The starting design, a helical minibinder of 90 residues, lay with its first two helices across the strands and adjoining helical surface of its target, the UPF0237 protein GCWU000321_00289 from Veillonellaceae. All structures and effects described here were predicted by a structural model and remain plausible but unmeasured.

Target sequence: MKKIVVTVIGADSVGIVAGVTKELALQNINILDISQTILDGIFDMILICDMEKAKGTLKDVQDALGMLGKELGVDVRVQLADIFYAMHRI

Starting design: SRGELRRAVKRLRGNTLSFLDNAGKVVIKHPGKKEEIDKVDEELEKMISYVLKALKKPLSEKEMKEAAKRINDFNNKMEKFIAKLKRLLQ

Predicted structure:
Amino acid sequence: MKKIVVTVIGADSVGIVAGVTKELALQNINILDISQTILDGIFDMILICDMEKAKGTLKDVQDALGMLGKELGVDVRVQLADIFYAMHRI
Amino acid sequence: SRGELRRAVKRLRGNTLSFLDNAGKVVIKHPGKKEEIDKVDEELEKMISYVLKALKKPLSEKEMKEAAKRINDFNNKMEKFIAKLKRLLQ
């Protein structure tokens, strides 16, 4: 199991959702959940994804989404989401 | 002890969510802070990876105490950093 949380924060502009989801698809990463808000013109999106079948490593995904974030003018961060499920194993 | 480790991991989980929520907002409002935030993000990734690896197998009492201390040392630093982020957003 290899789940990630992706956060996308920045000024709201056309194409942010499309760009991020396209890149995840290119990396063969399945989106499990999307939560999105816009508050005071700030776009804030959280995605939970499954990268079990991803073409690349976590670093590859972080690099690609970071570069996309720079091009879109948003901050994109990726962390392992498995920590949220690990409590059951303690 | 198991309880100490469980509390440390629960605290780390909360700090991960709080960091992600605040970090992106600060980068947008204060672009000069991005490099510092990226370094802390990398440290968070390493700590999460450490926890997930440590929890793949049963731990001795000594190992549980060592892990809990290491995680809580990180939690202390992260909470101070999150407080700094929140002040920048005020």

The binder's helix 1 ran from the target's C-terminal Ile90, past Met87 and Phe84, onto the strands bearing Thr7 and Ile9. Helix 2 returned alongside it, making polar contacts with target Arg77, Gln79 and Gln62 and nonpolar ones with Leu80 and Ile83. Each variant introduced mutations into the best binder so far, the incumbent, and was compared with it.

The Thr16→Asn variant was predicted to underperform the incumbent. In helix 1, threonine had made no steady target contact, whereas asparagine hydrogen-bonded to target Gln79. Helix 2 meanwhile lost Asp41's backbone hydrogen bond and Leu44's packing with that same glutamine, along with Ile48's contact with target Leu80. The new bond may have come at the expense of a better arrangement around Gln79.

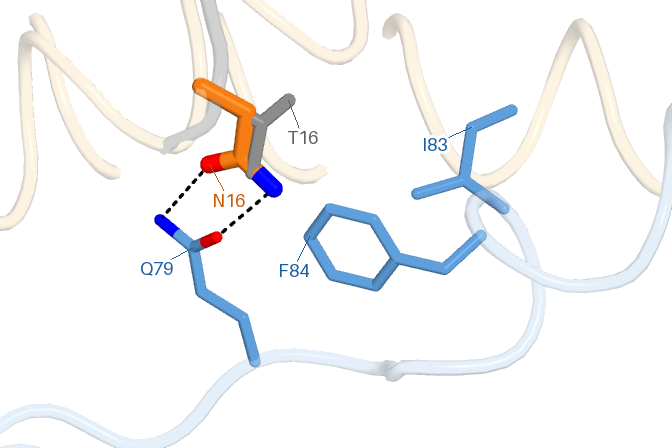
Thr16→Asn, with the old side chain in gray, the new one in orange, and target Gln79, Ile83 and Phe84 in blue. The close-ups each come from a single predicted structure, whose polar contacts are dashed; some don't hold up in repeat predictions, and the text doesn't count them.

In the presence of Lys10→Gln, predicted binding appeared unaffected. Both side chains rested against target Met87 from helix 1, suggesting that this contact did not need a positive charge.

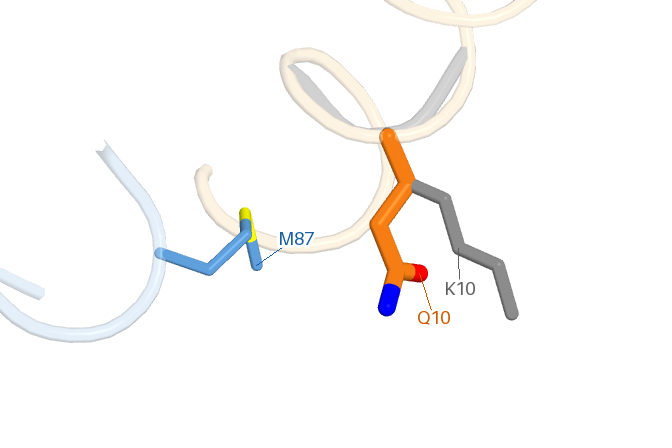
Lys10→Gln beside target Met87.

Leu20→His was likely neutral for modelled binding. Leucine had reached from helix 1 across Val5, Thr7, Arg77 and Gln79 of the target's strands. Histidine gave up Val5 but hydrogen-bonded to Thr7, while binder Ile28 and Ile48 lost contact with target Ile9 and Leu80, respectively. The polar gain may have offset the lost packing.

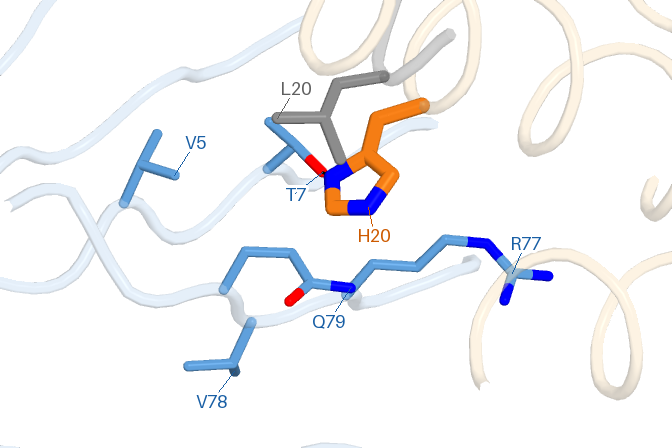
Leu20→His with target Val5, Thr7, Arg77, Val78 and Gln79.

The Arg6→Lys variant was computed to match the incumbent. Arginine, early in helix 1, had touched target Met87 and Ile90 and donated a hydrogen bond to the latter's backbone. Lysine kept only the packing against Ile90, so the other interactions seemed dispensable.

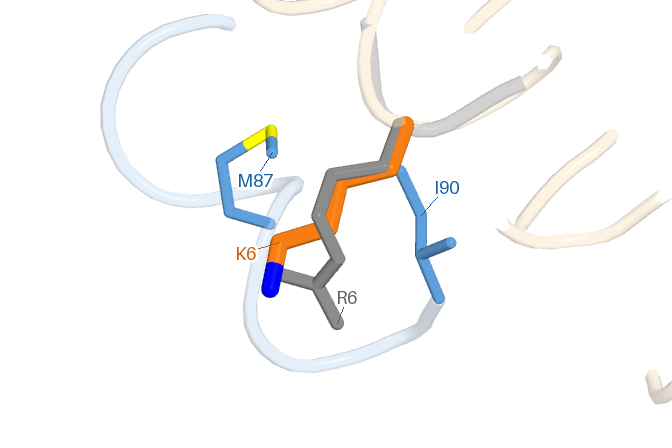
Arg6→Lys near target Met87 and Ile90.

With Gly24→Val, predicted binding appeared greatly diminished. This helix 1 glycine had only grazed target Ile9 and Asp75, and the valine variant could not be placed on the target with confidence. Glycine lets a helix approach a sheet closely, and a branched side chain probably did not fit, although no reliable structure confirmed a clash.

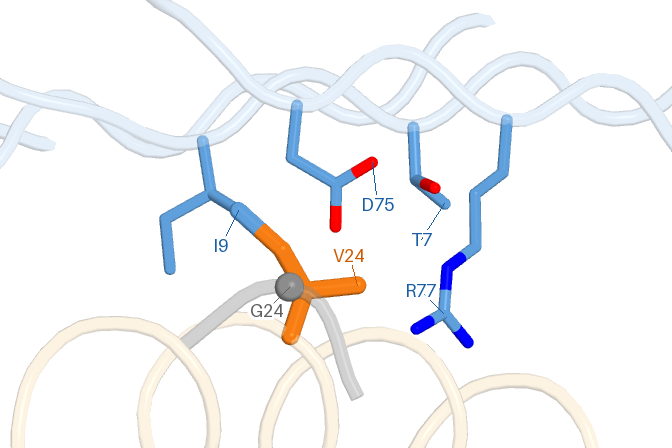
Gly24→Val with target Thr7, Ile9, Asp75 and Arg77.

Ser49→Glu was predicted to be neutral for binding relative to the incumbent. Serine and glutamate alike merely brushed target Leu80 from helix 2, and the added charge found no partner.

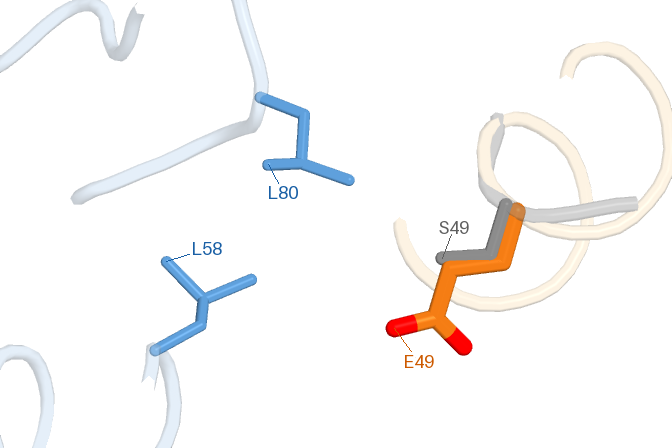
Ser49→Glu near target Leu58 and Leu80.

The double variant Arg2→Gln/Leu55→Phe ranked level with the incumbent in the predictions. In helix 1, glutamine preserved the contact with target Ile90 and added a hydrogen bond to its backbone. In helix 2, phenylalanine extended leucine's contact with Ile90 to target Ala86. Binder Arg13 also gained a hydrogen bond to the backbone of target Phe84, yet together these additions brought no evident advantage.

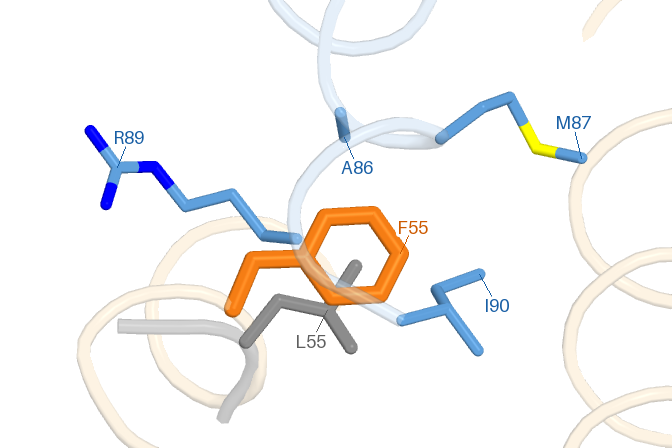
Leu55→Phe with target Ala86, Met87, Arg89 and Ile90.

In the presence of Asp41→Asn, modelled binding appeared unchanged. The amide retained both hydrogen bonds from this helix 2 position to target Gln79 but gave up the salt bridge to target Arg77, and binder Ile48 left target Leu80. The charge may have been expendable because binder Asp38 also paired with that arginine.

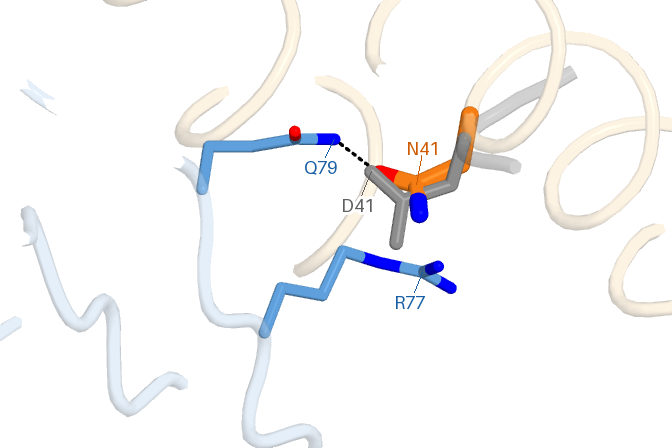
Asp41→Asn beside target Arg77 and Gln79.

Val9→Ile was expected to be neutral for binding. The larger helix 1 side chain stayed against target Met87 and exchanged Ile90 for Ile83, apparently an even trade of nonpolar contacts. The starting design remained the incumbent.

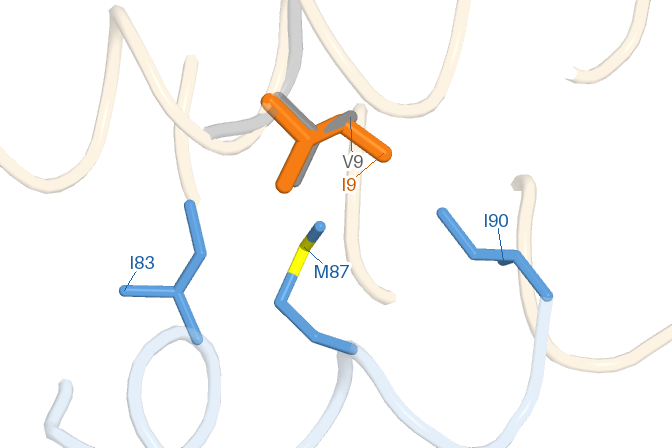
Val9→Ile with target Ile83, Met87 and Ile90.

The Arg13→Ala variant was predicted to outperform the incumbent by a wide margin, and replaced it. Arginine, midway along helix 1, had lain against target Phe84, whereas alanine contacted both Ile83 and Phe84. Binder Thr16 also settled against Phe84, although Ile48 lost target Leu80. Removing a long, charged side chain probably let the helix seat more snugly on this hydrophobic patch and spared the cost of stripping water from a charge.

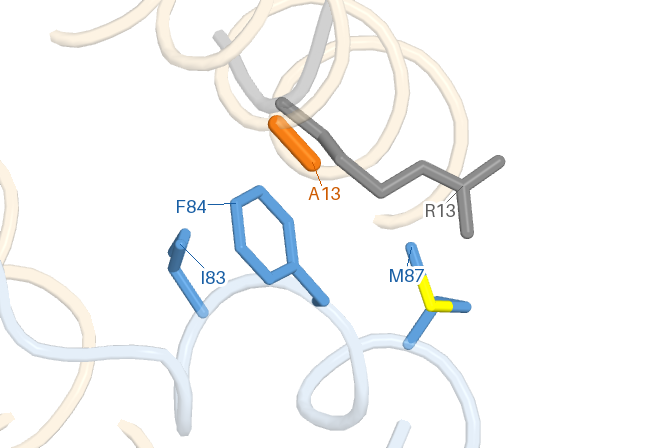
Arg13→Ala with target Ile83, Phe84 and Met87.

With Lys56→Trp added to the new incumbent, predicted binding appeared sharply diminished. The helix 2 lysine had made glancing contact with target Arg89, and tryptophan found no steady partner. Binder Val9 and Lys25 picked up target Ile83 and Ile9, respectively, while Thr16 lost target Phe84. These shifts hinted at altered seating but did not explain so large a decline.

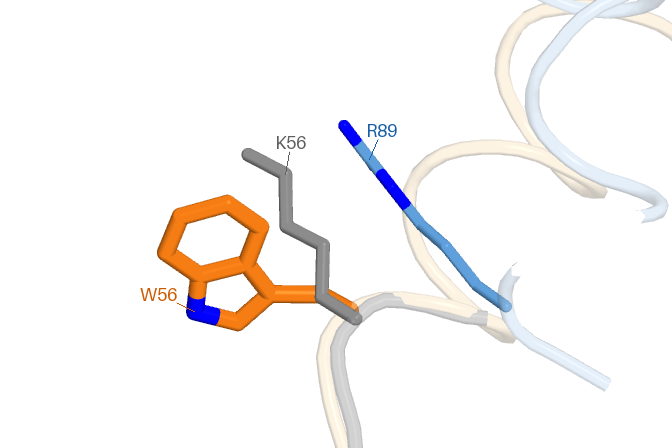
Lys56→Trp near target Arg89.

Leu5→Thr was likely detrimental to modelled binding. Leucine in helix 1 had rested against target Ile90, which the shorter, more polar threonine scarcely reached. Binder Val9 gained contact with target Ile83, but Ile48 lost it, and Thr16 parted from target Phe84. Leucine plausibly helped to hold the target's C-terminal segment against the binder.

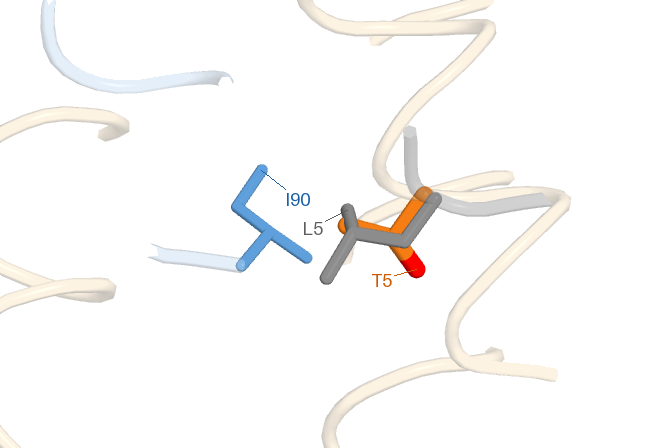
Leu5→Thr beside target Ile90.

Ser49→Glu, now tried alongside Ala13, was predicted to outperform the incumbent and was carried forward. Glutamate lightly touched target Leu58 as well as the Leu80 that serine had brushed, and binder Lys25 gained contact with target Ile9. Such marginal contacts offered little explanation. Since the same mutation had earlier been neutral, its value may have depended on how the Ala13 design sat.

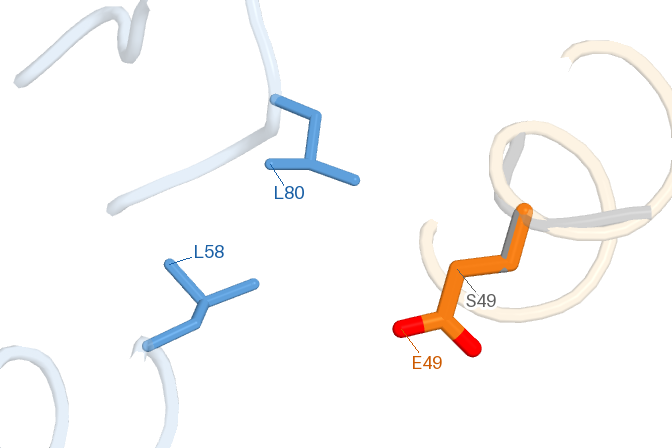
Ser49→Glu with target Leu58 and Leu80.

In the presence of Lys10→Ser/Asp21→Ile, predicted binding appeared enhanced, and both helix 1 mutations entered the incumbent. Serine retained little of lysine's contact with target Met87. Aspartate had sat near the like charge of target Asp44, whereas isoleucine packed against target Ile46. Binder Val9 and Leu55 also gained contact with target Ala86. Exchanging repulsion for nonpolar packing was a plausible cause, but neither mutation was tested alone.

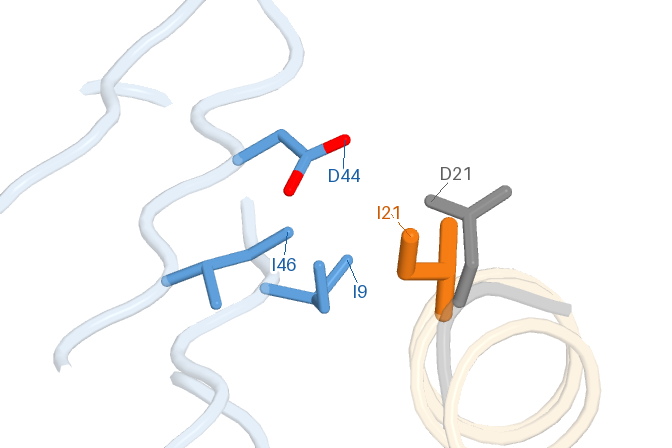
Asp21→Ile with target Ile9, Asp44 and Ile46.

Asp41→Gln/Lys86→Glu was predicted to be strongly detrimental to binding. At position 41, the salt bridge to target Arg77 and the hydrogen bonds to Gln79 gave way to packing against Arg77 and hydrogen bonds to it and the backbone of target Val78. Binder Leu44 lost target Gln79, while Glu45 and Ile48 gained contacts with target Gln79 and Leu80, respectively. Binder position 86, in helix 3, made no steady contact in either form. Because asparagine at 41 had kept the Gln79 bonds and been tolerated, their loss was a reasonable suspect, though the charge reversal at 86 could also have contributed.

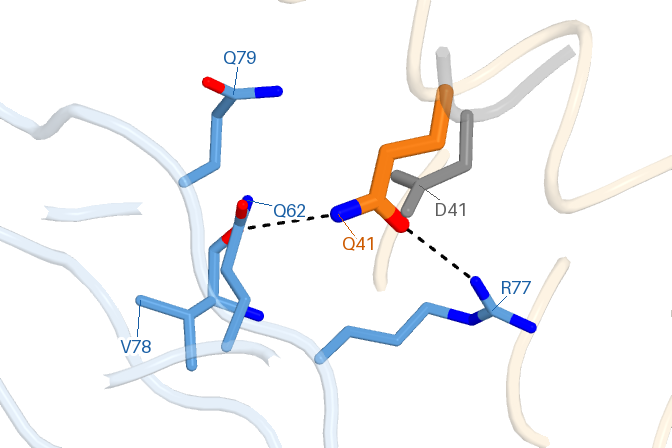
Asp41→Gln with target Gln62, Arg77, Val78 and Gln79.

The Gly3→Glu variant was computed to match the incumbent and was not retained. Neither residue engaged the target steadily from the start of helix 1, consistent with a position outside the interface.

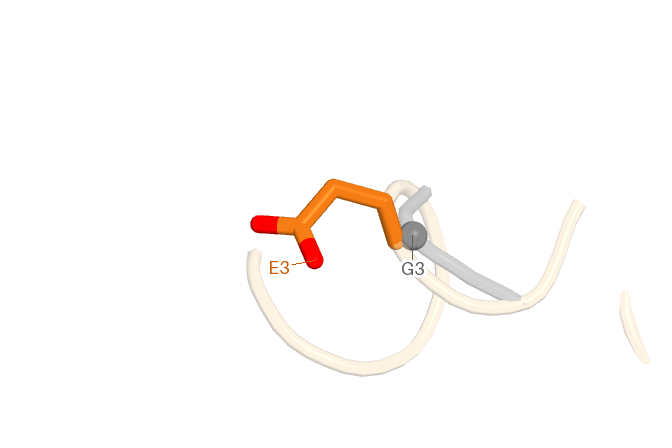
Gly3→Glu, with no target residue close enough to be drawn.

With Arg2→Ala, predicted binding appeared unaffected, and the incumbent stood. Alanine kept only a trace of arginine's contact with target Ile90, while binder Arg6 gained contact with target Met87. The long side chain at this tip of helix 1 apparently contributed little.

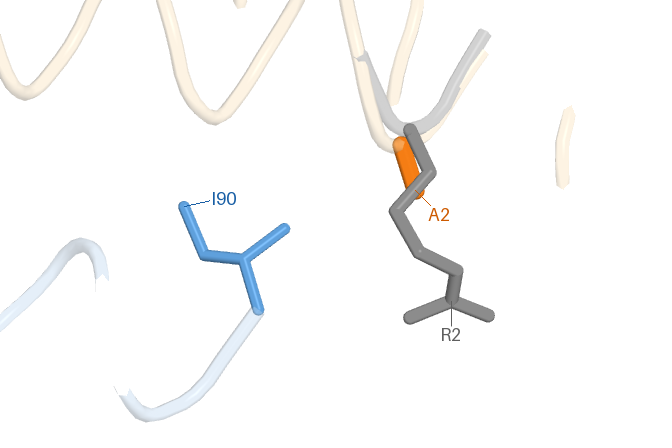
Arg2→Ala near target Ile90.

The best design overall carried Lys10→Ser/Arg13→Ala/Asp21→Ile/Ser49→Glu. It ranked far above the starting design in predicted binding, and its interface was modelled with confidence.

Final design: SRGELRRAVSRLAGNTLSFLINAGKVVIKHPGKKEEIDKVDEELEKMIEYVLKALKKPLSEKEMKEAAKRINDFNNKMEKFIAKLKRLLQ

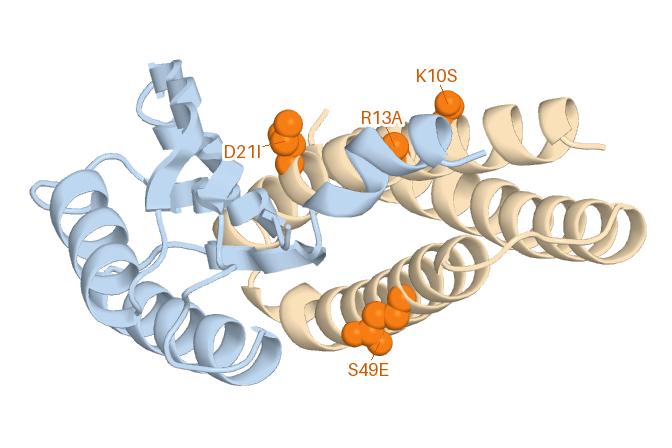
The final complex, with the target in pale blue, the binder in pale orange and the side chains that differ from the start as orange spheres.

Taken together, the predictions favored a binder that covered the target's hydrophobic Ile83, Phe84, Ala86 and Ile90 with closely fitting, mostly nonpolar side chains. Alanine was much preferred to arginine at binder position 13, and leucine to threonine at 5, with Val9, Leu12, Thr16, Leu17, Ile48, Val51 and Leu55 completing that surface. Over the target's strands, the favored binder had glycine at 24, leucine or histidine at 20, and isoleucine rather than aspartate at 21, the last tested only with Ser10. Helix 2 supplied the polar contacts: Asp38 paired with target Arg77, and either aspartate or asparagine at 41 hydrogen-bonded to target Gln79. Glutamate at 49 helped only once Ala13 was present, while positions 2, 3, 6 and 10 tolerated the changes tried. The predictions disfavored valine at 24, tryptophan at 56, asparagine at 16 and the Gln41/Glu86 pair, the last two of which made new hydrogen bonds while disturbing the contacts around target Gln79.